# Nanobody edits against an acyl carrier protein

Target, acyl carrier protein from Gammaproteobacteria: MNSYEQSYQQTLQQLKEKLIELFELEEAELVADARLYQDLDIDSIDTVDLMVELKKHIGKDLSPKLFKDARTIDDVVKIIVEI
Starting nanobody, numbered straight along the chain: QVQLVESGGGLVQAGDSLRLSCAASGRTDNVYIMAWFRQAPGKEREFVAAIRWLSGTTYYADSVRGRFTISKDNAKNTVNLRMNSLKSEDTAIYYCAAAKKLRSRYLPQEDGYDYWGQGTQVTVSS

Backbone model:
């Protein structure tokens, strides 16, 4: 597993843990292609709160504007990894 | 293990203003939404207003929009409800509520909240 893939999997796991904690989601729902709004019922305001909470555990600038076009879990993870 | 204590209720006349406060104590680091509900005699408890703790985004029932303002004080772990232009139909027991979860569609639903205060009476005479 290369460096990017290691970062992706670590970030994915951190995101999944927060999604379960904050939104009462089941791990089985948290597949990479899950759509934030349509599949998980997470809207844009929910996403702002999620990024604030994630920032406490990820030492990166998670400005909400970076995520304006993110539609899936995979999208969010890729954006975080590339910061 | 969050305890919520309301204060500021009382008897006022129609057109008056009143400020309610809700102090949260205990393990509050998991509280992400705080809200006010109210219950008039013989009626079901209804949503009044909510605030998201992190973003500060506010939500209001249509019946109070423009008259009531919800706000928070992070330093005191309190949520306030300023009620202006009070009407007799605002007479109710007002309850503070707190939620551990972030779900926008549950904000107006009482079963979306994990902790409740004991309530404070607001009576508006004509």

Everything below, structures and binding effects alike, was computed by a model; nothing was measured in a laboratory.

## CDR3 and CDR2

The first mutant carried two CDR3 edits, K101V and R103N. Each removed a positive charge. The starting nanobody had no reliable modelled placement on the target, so the old contacts of K101 and R103 were unknown.

The pair was predicted to be tolerated, with no real change, and the starting design remained the incumbent. The mutant's placement was just as uncertain, so the contacts offered no explanation.

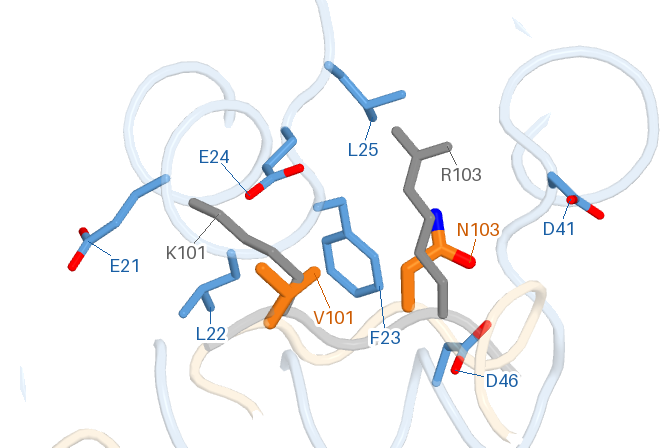
Close-up of K101V and R103N, with the old side chains in gray, the new ones in orange and target residues including E21, F23, E24 and D41 in blue. In every panel, a dashed line is a polar contact in that particular model; the description keeps to bonds found in a majority of the models.

The next mutant moved to CDR2 with L54I and T57I. The first edit kept a hydrophobic side chain of the same size, while the second replaced a polar one with a hydrophobic one. Again, no trustworthy contacts were known for the old residues.

This mutant was predicted to improve binding and became the incumbent. The model now placed the nanobody with confidence: I54 lay against D49, V52 and E53 on a target helix, and I57 just reached target I45. T57I probably suited that greasy neighbour, though the two edits were not separated.

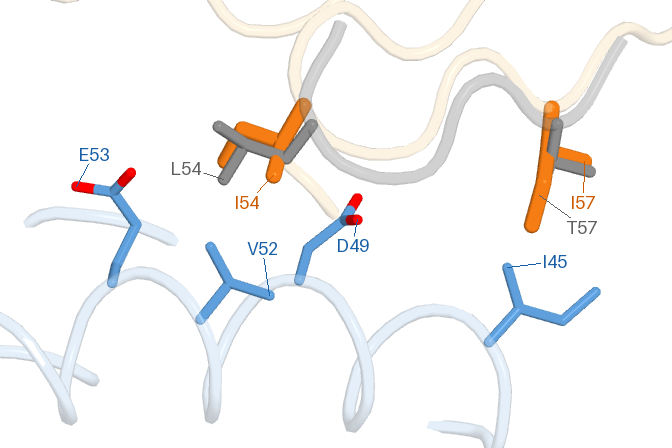
Close-up of L54I and T57I, with target I45, D49, V52 and E53.

## CDR1 position 32 and its partners

Y32S and I54V came together in the next mutant. In the incumbent, Y32 in CDR1 rested on target L22, and I54 covered D49, V52 and E53.

The predicted effect was strongly negative, and both edits were dropped. No reliable contacts remained for either new residue. Serine was probably too small to cover L22 as tyrosine had, but I54V may have contributed too.

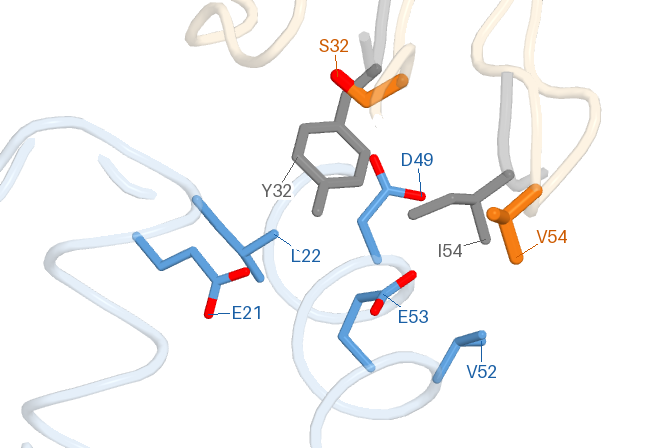
Close-up of Y32S and I54V, with target E21, L22, D49, V52 and E53.

Another mutant paired Y32E with R103K. Y32 still sat on target L22, and R103 in CDR3 lay against target F23. One edit introduced a negative charge; the other kept a positive one.

A large loss was predicted, so the incumbent stayed. Neither new residue had a dependable position. A likely factor was repulsion between E32 and the acidic target surface, which includes E21 beside L22.

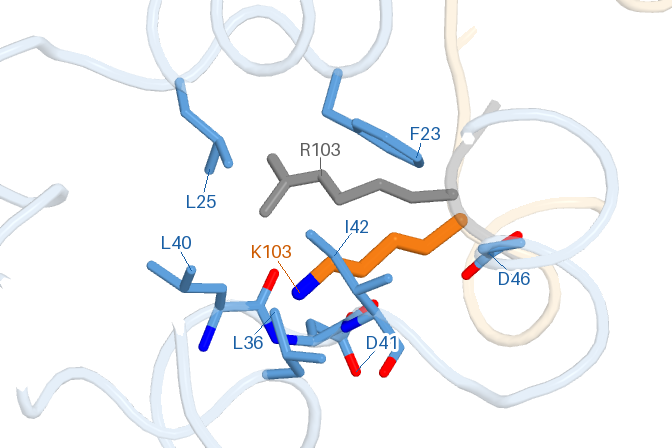
Close-up of R103K laid onto the earlier design's pose, with target F23, L40, D41 and D46.

Y32R was then tried with S55E. The old Y32 rested on target L22, and S55 in CDR2 hydrogen-bonded to target D49.

The combination was predicted to be severely damaging and was not kept. The contacts of both new residues were unresolved. S55E put an acid where serine had met D49, so like-charge repulsion probably hurt, whatever Y32R did.

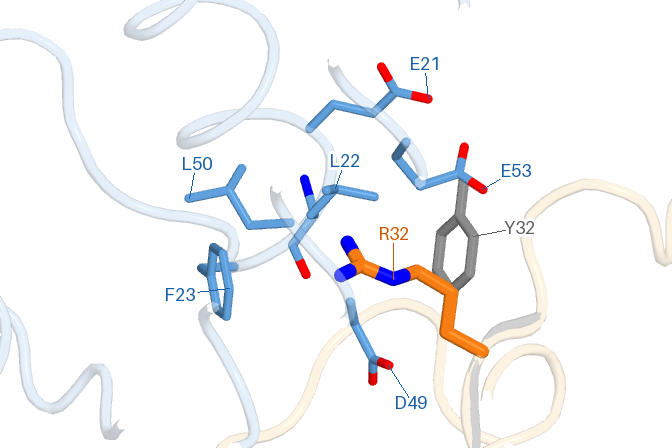
Close-up of Y32R laid onto the earlier design's pose, with target E21, L22, F23, D49 and E53.

Y32R returned in a mutant with R105W. Besides Y32's contact with L22, this put at stake R105 in CDR3, which lay against target D41 and formed a salt bridge with it.

Binding was again predicted to be greatly impaired, and the incumbent was unchanged. The model gave no firm position for R32 or W105. Replacing a charged side chain beside D41 with a bulky, neutral one may have contributed, but the share of each edit was unclear.

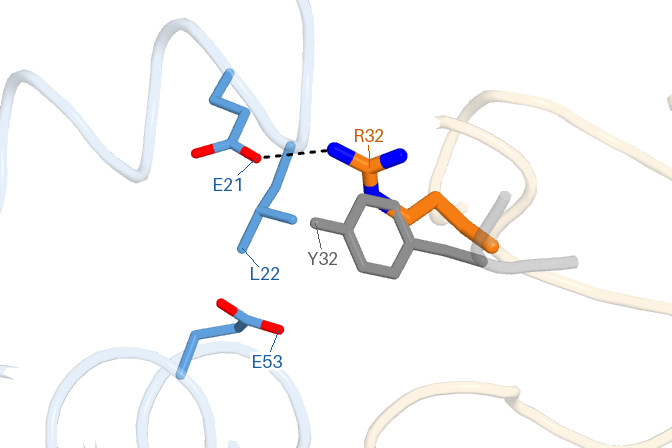
Close-up of Y32R, with target E21, L22 and E53.

## CDR2 and CDR3 across the acidic helix

Four edits came next: R52K, Y59L, L102V and R105H. In CDR2, R52 lay against target I45 and formed salt bridges with D46 and D49, while Y59 only grazed I45. In CDR3, L102 covered target L22, F23 and D49, and R105 held D41.

The mutant was predicted to impair binding, a plain loss, and was set aside. None of the new contacts could be trusted. The shorter valine may have covered less of the L22 and F23 surface than leucine, but the other edits could also have mattered.

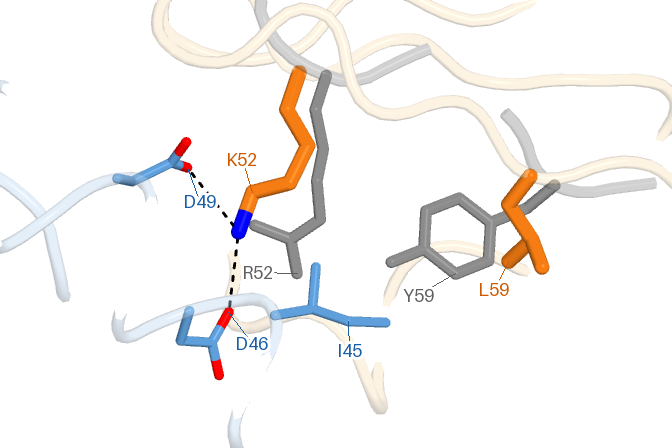
Close-up of R52K and Y59L, with target I45, D46 and D49.

A gentler set followed: I57F, L102I and R105Q. I57 had only slight contact with target I45, L102 covered L22, F23 and D49, and R105 had its salt bridge with D41.

These edits were predicted to be tolerated, leaving binding about level, and the incumbent was retained. F57 lay more fully against I45. I102 kept all of leucine's contacts and added target L50, while Q105 still touched D41 without the salt bridge. Elsewhere, Y32 gained a hydrogen bond and packing with E53, but S55 lost its hydrogen bond to D49. Isoleucine, equal to leucine in size and also hydrophobic, probably helped preserve the L102 site.

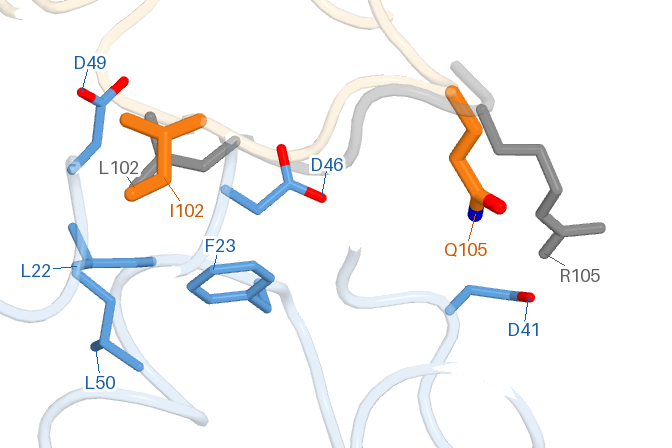
Close-up of L102I and R105Q, with target L22, F23, D41, D49 and L50.

I57F appeared again, now beside I54K. The incumbent's I54 lay across target D49, V52 and E53, and I57 just met I45.

The predicted loss was large, and neither edit was carried forward. No confident contacts were left. Since I57F had been tolerated in other company, I54K was the likelier problem: a charged lysine suits hydrophobic V52 poorly, even with acids nearby.

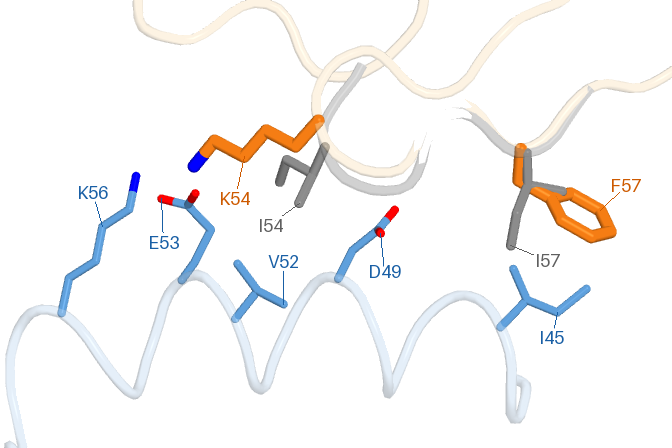
Close-up of I54K and I57F laid onto the earlier design's pose, with target I45, D49, V52 and E53.

The next mutant combined Y32F, R52I, Y59R and S104L. Y32 rested on target L22; R52 bridged D46 and D49 and touched I45; Y59 grazed I45. S104 in CDR3 hydrogen-bonded to D43 and D46, and its backbone also hydrogen-bonded to D46.

The set was predicted to be highly damaging, so the incumbent held its place. The model could not place the new side chains reliably. R52I and S104L both put greasy side chains near target acids, a probable cost, although four simultaneous edits prevented a firm assignment.

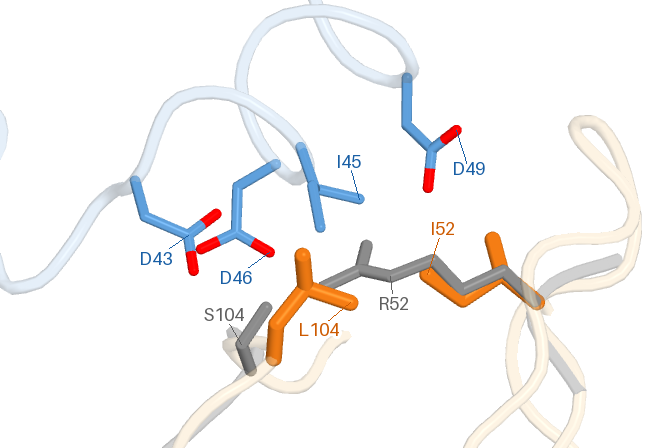
Close-up of R52I and S104L laid onto the earlier design's pose, with target D43, I45, D46 and D49.

## Loop positions 56, 107, 110 and 112, with position 32

G56D in CDR2 and L107T in CDR3 formed the next mutant. Neither G56 nor L107 had a steady contact with the target.

The pair was predicted to be advantageous and became part of the incumbent. D56 and T107 made no steady target contact either. Elsewhere, K101 now lay against target F23, and S104 against I45. Those gains fit the improvement, but the contacts did not show how the edits produced them.

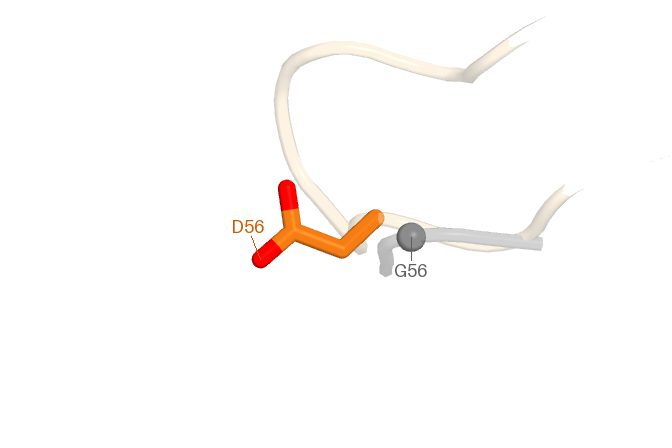
Close-up of G56D, with no target residue near enough to be drawn.

Y32K was then paired with P108R. In this incumbent, Y32 hydrogen-bonded to target E21 and covered L22, while P108 in CDR3 had no steady target contact.

The predicted effect was neutral, and the incumbent was kept without these edits. K32 still covered L22, and R108 made no steady contact. S55 lost a backbone hydrogen bond to D49, while binder D114 no longer sat close to the like-charged target E24. Lysine's long side chain was probably able to replace tyrosine's cover over L22.

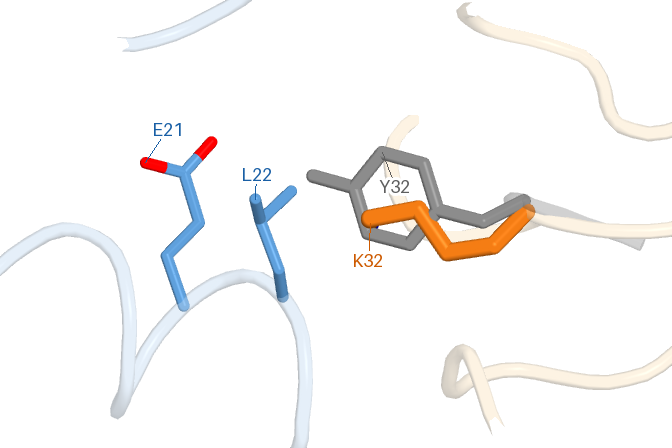
Close-up of Y32K, with target E21 and L22.

Y32K came back with two different CDR3 edits, E110P and G112F. Y32 had the same contacts with E21 and L22 as before; E110 and G112 had no steady contact with the target.

A large gain was predicted, and all three edits entered the incumbent. K32 lay against E21 and L22, whereas P110 and F112 stayed out of steady contact. R52 gained packing with D46, I57 gained V48, and R103's side chain hydrogen-bonded to the backbone of L40. L102 lost its packing with L22, and D114 again moved out of E24's reach. Because Y32K had been neutral beside P108R, E110P and G112F probably mattered, but the contacts did not say how.

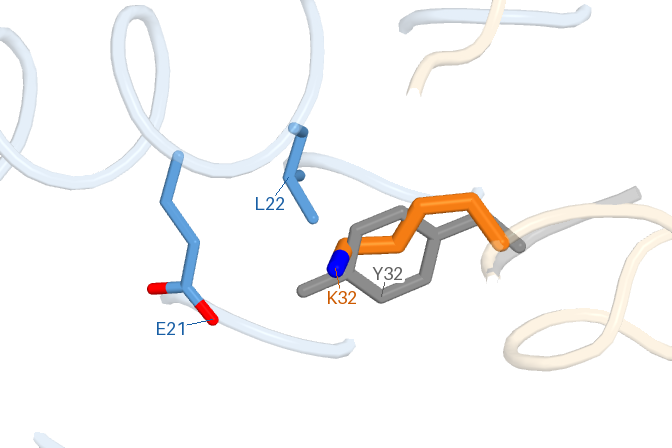
Close-up of Y32K, from the mutant with E110P and G112F, with target E21 and L22.

## CDR2 and CDR3 at the helix and its acids

I57V and K100P came next. I57 now lay against target I45 and V48, and K100 in CDR3 made light contact with E21, L22 and E24.

The mutant was predicted to be severely damaging, and the incumbent stayed in place. V57 only brushed I45 and lost V48; P100 still brushed E21 and E24 but not L22. S55's backbone hydrogen bond to D49 and K101's packing on F23 also disappeared. Valine's smaller size probably reduced the hydrophobic contact, though K100P could have shared the blame.

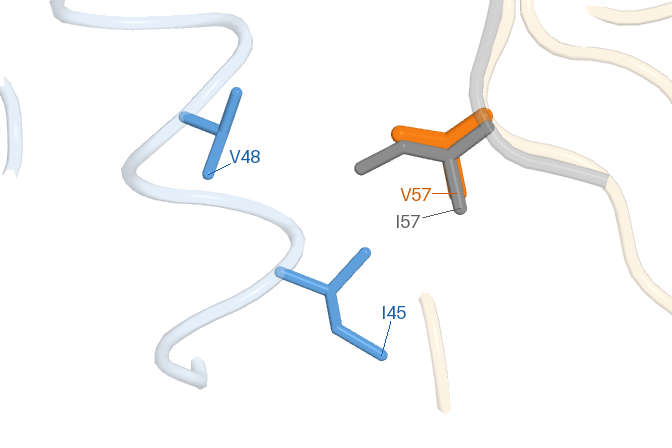
Close-up of I57V, with target I45 and V48.

Four edits were combined in the next mutant: R52K, K101I, L102W and R105A. R52 touched target I45 and D46 and bridged D46 and D49. K101 lay against F23 and E24. L102 covered F23 and D49, with a backbone-to-backbone hydrogen bond to L22, and R105 bridged D41.

A heavy loss was predicted, and none of the edits was adopted. No new contact could be assigned with confidence. K101I and R105A removed two positive charges facing target acids, which may have weakened the fit, but the four effects could not be separated.

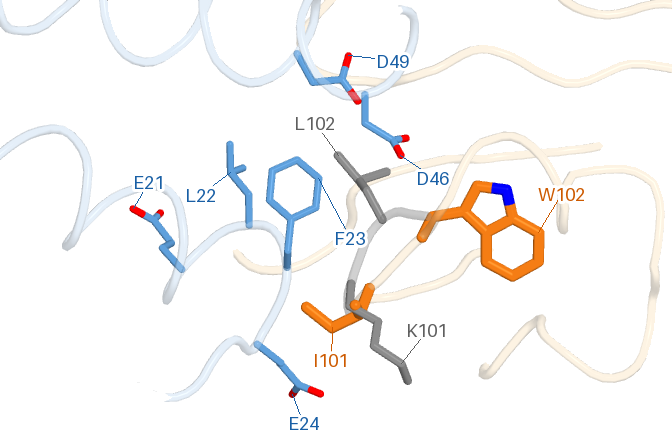
Close-up of K101I and L102W, with target L22, F23, E24, D46 and D49.

The following mutant held I54V, S55M and S104A. I54 covered target D49, V52 and E53. S55 hydrogen-bonded to D49 through both side chain and backbone. S104's side chain hydrogen-bonded to D43, its backbone did so to D46, and it also lay against I45.

Binding was predicted to be greatly impaired, so the incumbent went on unchanged. The new residues had no reliable placement. S55M and S104A both removed hydroxyl groups that had met target acids, a likely cost, with I54V as a possible contributor.

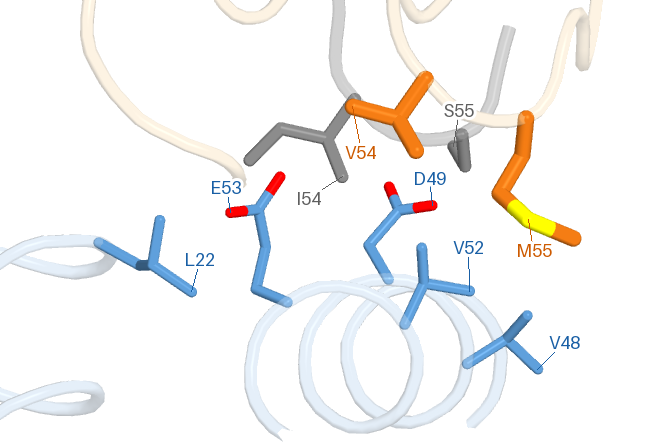
Close-up of I54V and S55M, with target V48, D49, V52 and E53.

## CDR1 with the edges of CDR2 and CDR3

V31I, K32R and I54L made up the next mutant. V31 in CDR1 had no steady target contact, K32 lay against E21 and L22, and I54 covered D49, V52 and E53.

The predicted effect was negative, a plain loss, and the edits were discarded. I31 stayed out of contact. R32 gained salt bridges with E21 and E53 and kept L22, but came close to the like-charged target K18. L54 kept V52 and E53 but lost D49. L102 regained L22, while I57 lost V48. Repulsion from K18 may have offset some of arginine's new attraction, and the poorer contact at position 54 may also have counted.

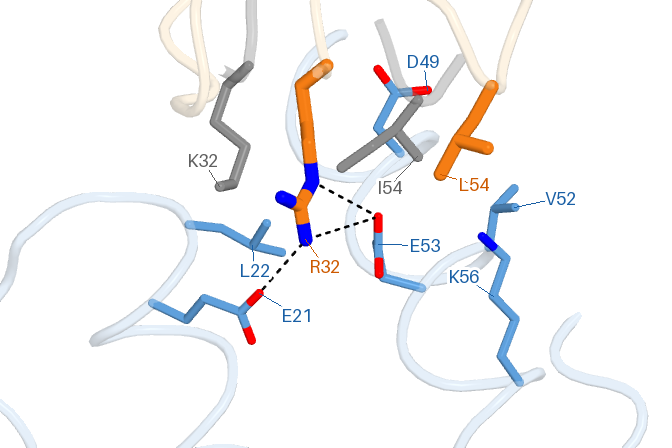
Close-up of K32R and I54L, with target E21, L22, D49, V52 and E53.

N30S, W53L, P108R and Q109E were then made together, in CDR1, CDR2 and CDR3. None of the four old residues had a steady contact with the target.

This mutant was predicted to improve binding, and all four edits joined the incumbent. The new residues made no steady contacts, and no contact changed elsewhere. The modelled interface therefore did not explain the gain or show which edit mattered.

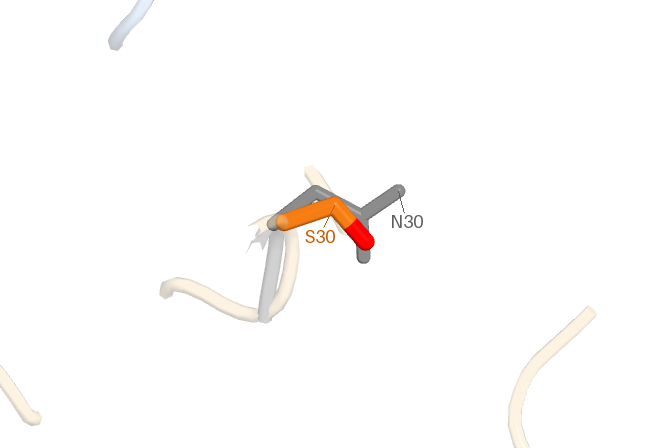
Close-up of N30S, with no target residue near enough to be drawn.

Y59R and S104G followed. Y59 only grazed target I45. S104 hydrogen-bonded to D43 through its side chain and to D46 through its backbone, and lay against I45.

The pair was predicted to be highly damaging, and the incumbent was kept. R59 still only grazed I45. G104 retained the backbone hydrogen bond to D46 but lost D43 and I45. K32 lost E21, while R52 gained packing with D49, L102 gained L22, and R103 gained a salt bridge with D41. With so little change at position 59, the missing serine side chain was the likelier cause.

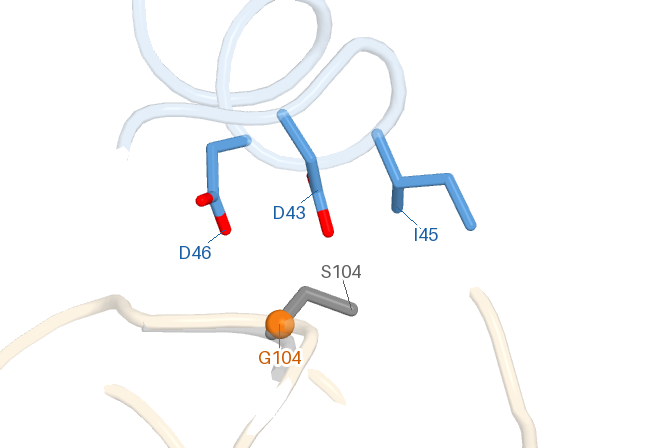
Close-up of S104G, with target D43, I45 and D46.

## The resulting nanobody

The best design overall was the mutant that added N30S, W53L, P108R and Q109E to the earlier gains. It was predicted to be far better than the starting nanobody, with a confidently modelled interface.

Best design: QVQLVESGGGLVQAGDSLRLSCAASGRTDSVKIMAWFRQAPGKEREFVAAIRLISDITYYADSVRGRFTISKDNAKNTVNLRMNSLKSEDTAIYYCAAAKKLRSRYTREPDFYDYWGQGTQVTVSS

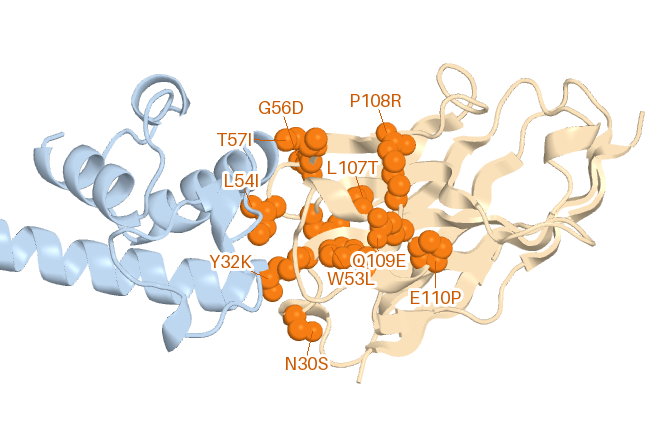
The whole final complex, with the target in pale blue, the binder in pale orange and the side chains that differ from the start as orange spheres.

## What this target wants from a binder

The predictions favored a hydrophobic CDR2 contact flanked by polar and positive side chains. I54 covered D49, V52 and E53; valine, lysine and leucine there all appeared in losing mutants, though never alone. I57 served I45 and V48. Phenylalanine was tolerated there once, while valine coincided with a large loss.

Around the target's acids, the predictions favored R52 facing D46 and D49, with small, hydroxyl-bearing S55 and S104 beside D49 and D43. Every replacement tried at these three positions sat in a losing mutant, always with other edits.

Position 32 needed to cover L22 beside E21. Lysine did so in the best design, and tyrosine had served earlier. Serine, glutamate, phenylalanine and arginine fell in losing mutants, so positive charge alone was not enough.

In CDR3, L102 favored a hydrophobic side chain of leucine's size: isoleucine was tolerated, while valine and tryptophan appeared in losses. K101 met F23 and E24, and R103 met F23, L40 and D41. Early edits at both were neutral, but only before a reliable pose existed. R105 bridged D41, yet glutamine was tolerated there, so that salt bridge may not be essential. Y106 also contacted D41 but was never varied.

The predictions advised against placing acids directly opposite the target's acidic residues, shrinking the hydrophobic contacts, or removing the serine hydroxyls. Several gains came with edits outside the interface, at positions 30, 53, 56, 107, 108, 109, 110 and 112. Such positions deserve testing, but the contacts gave no rule for choosing their side chains.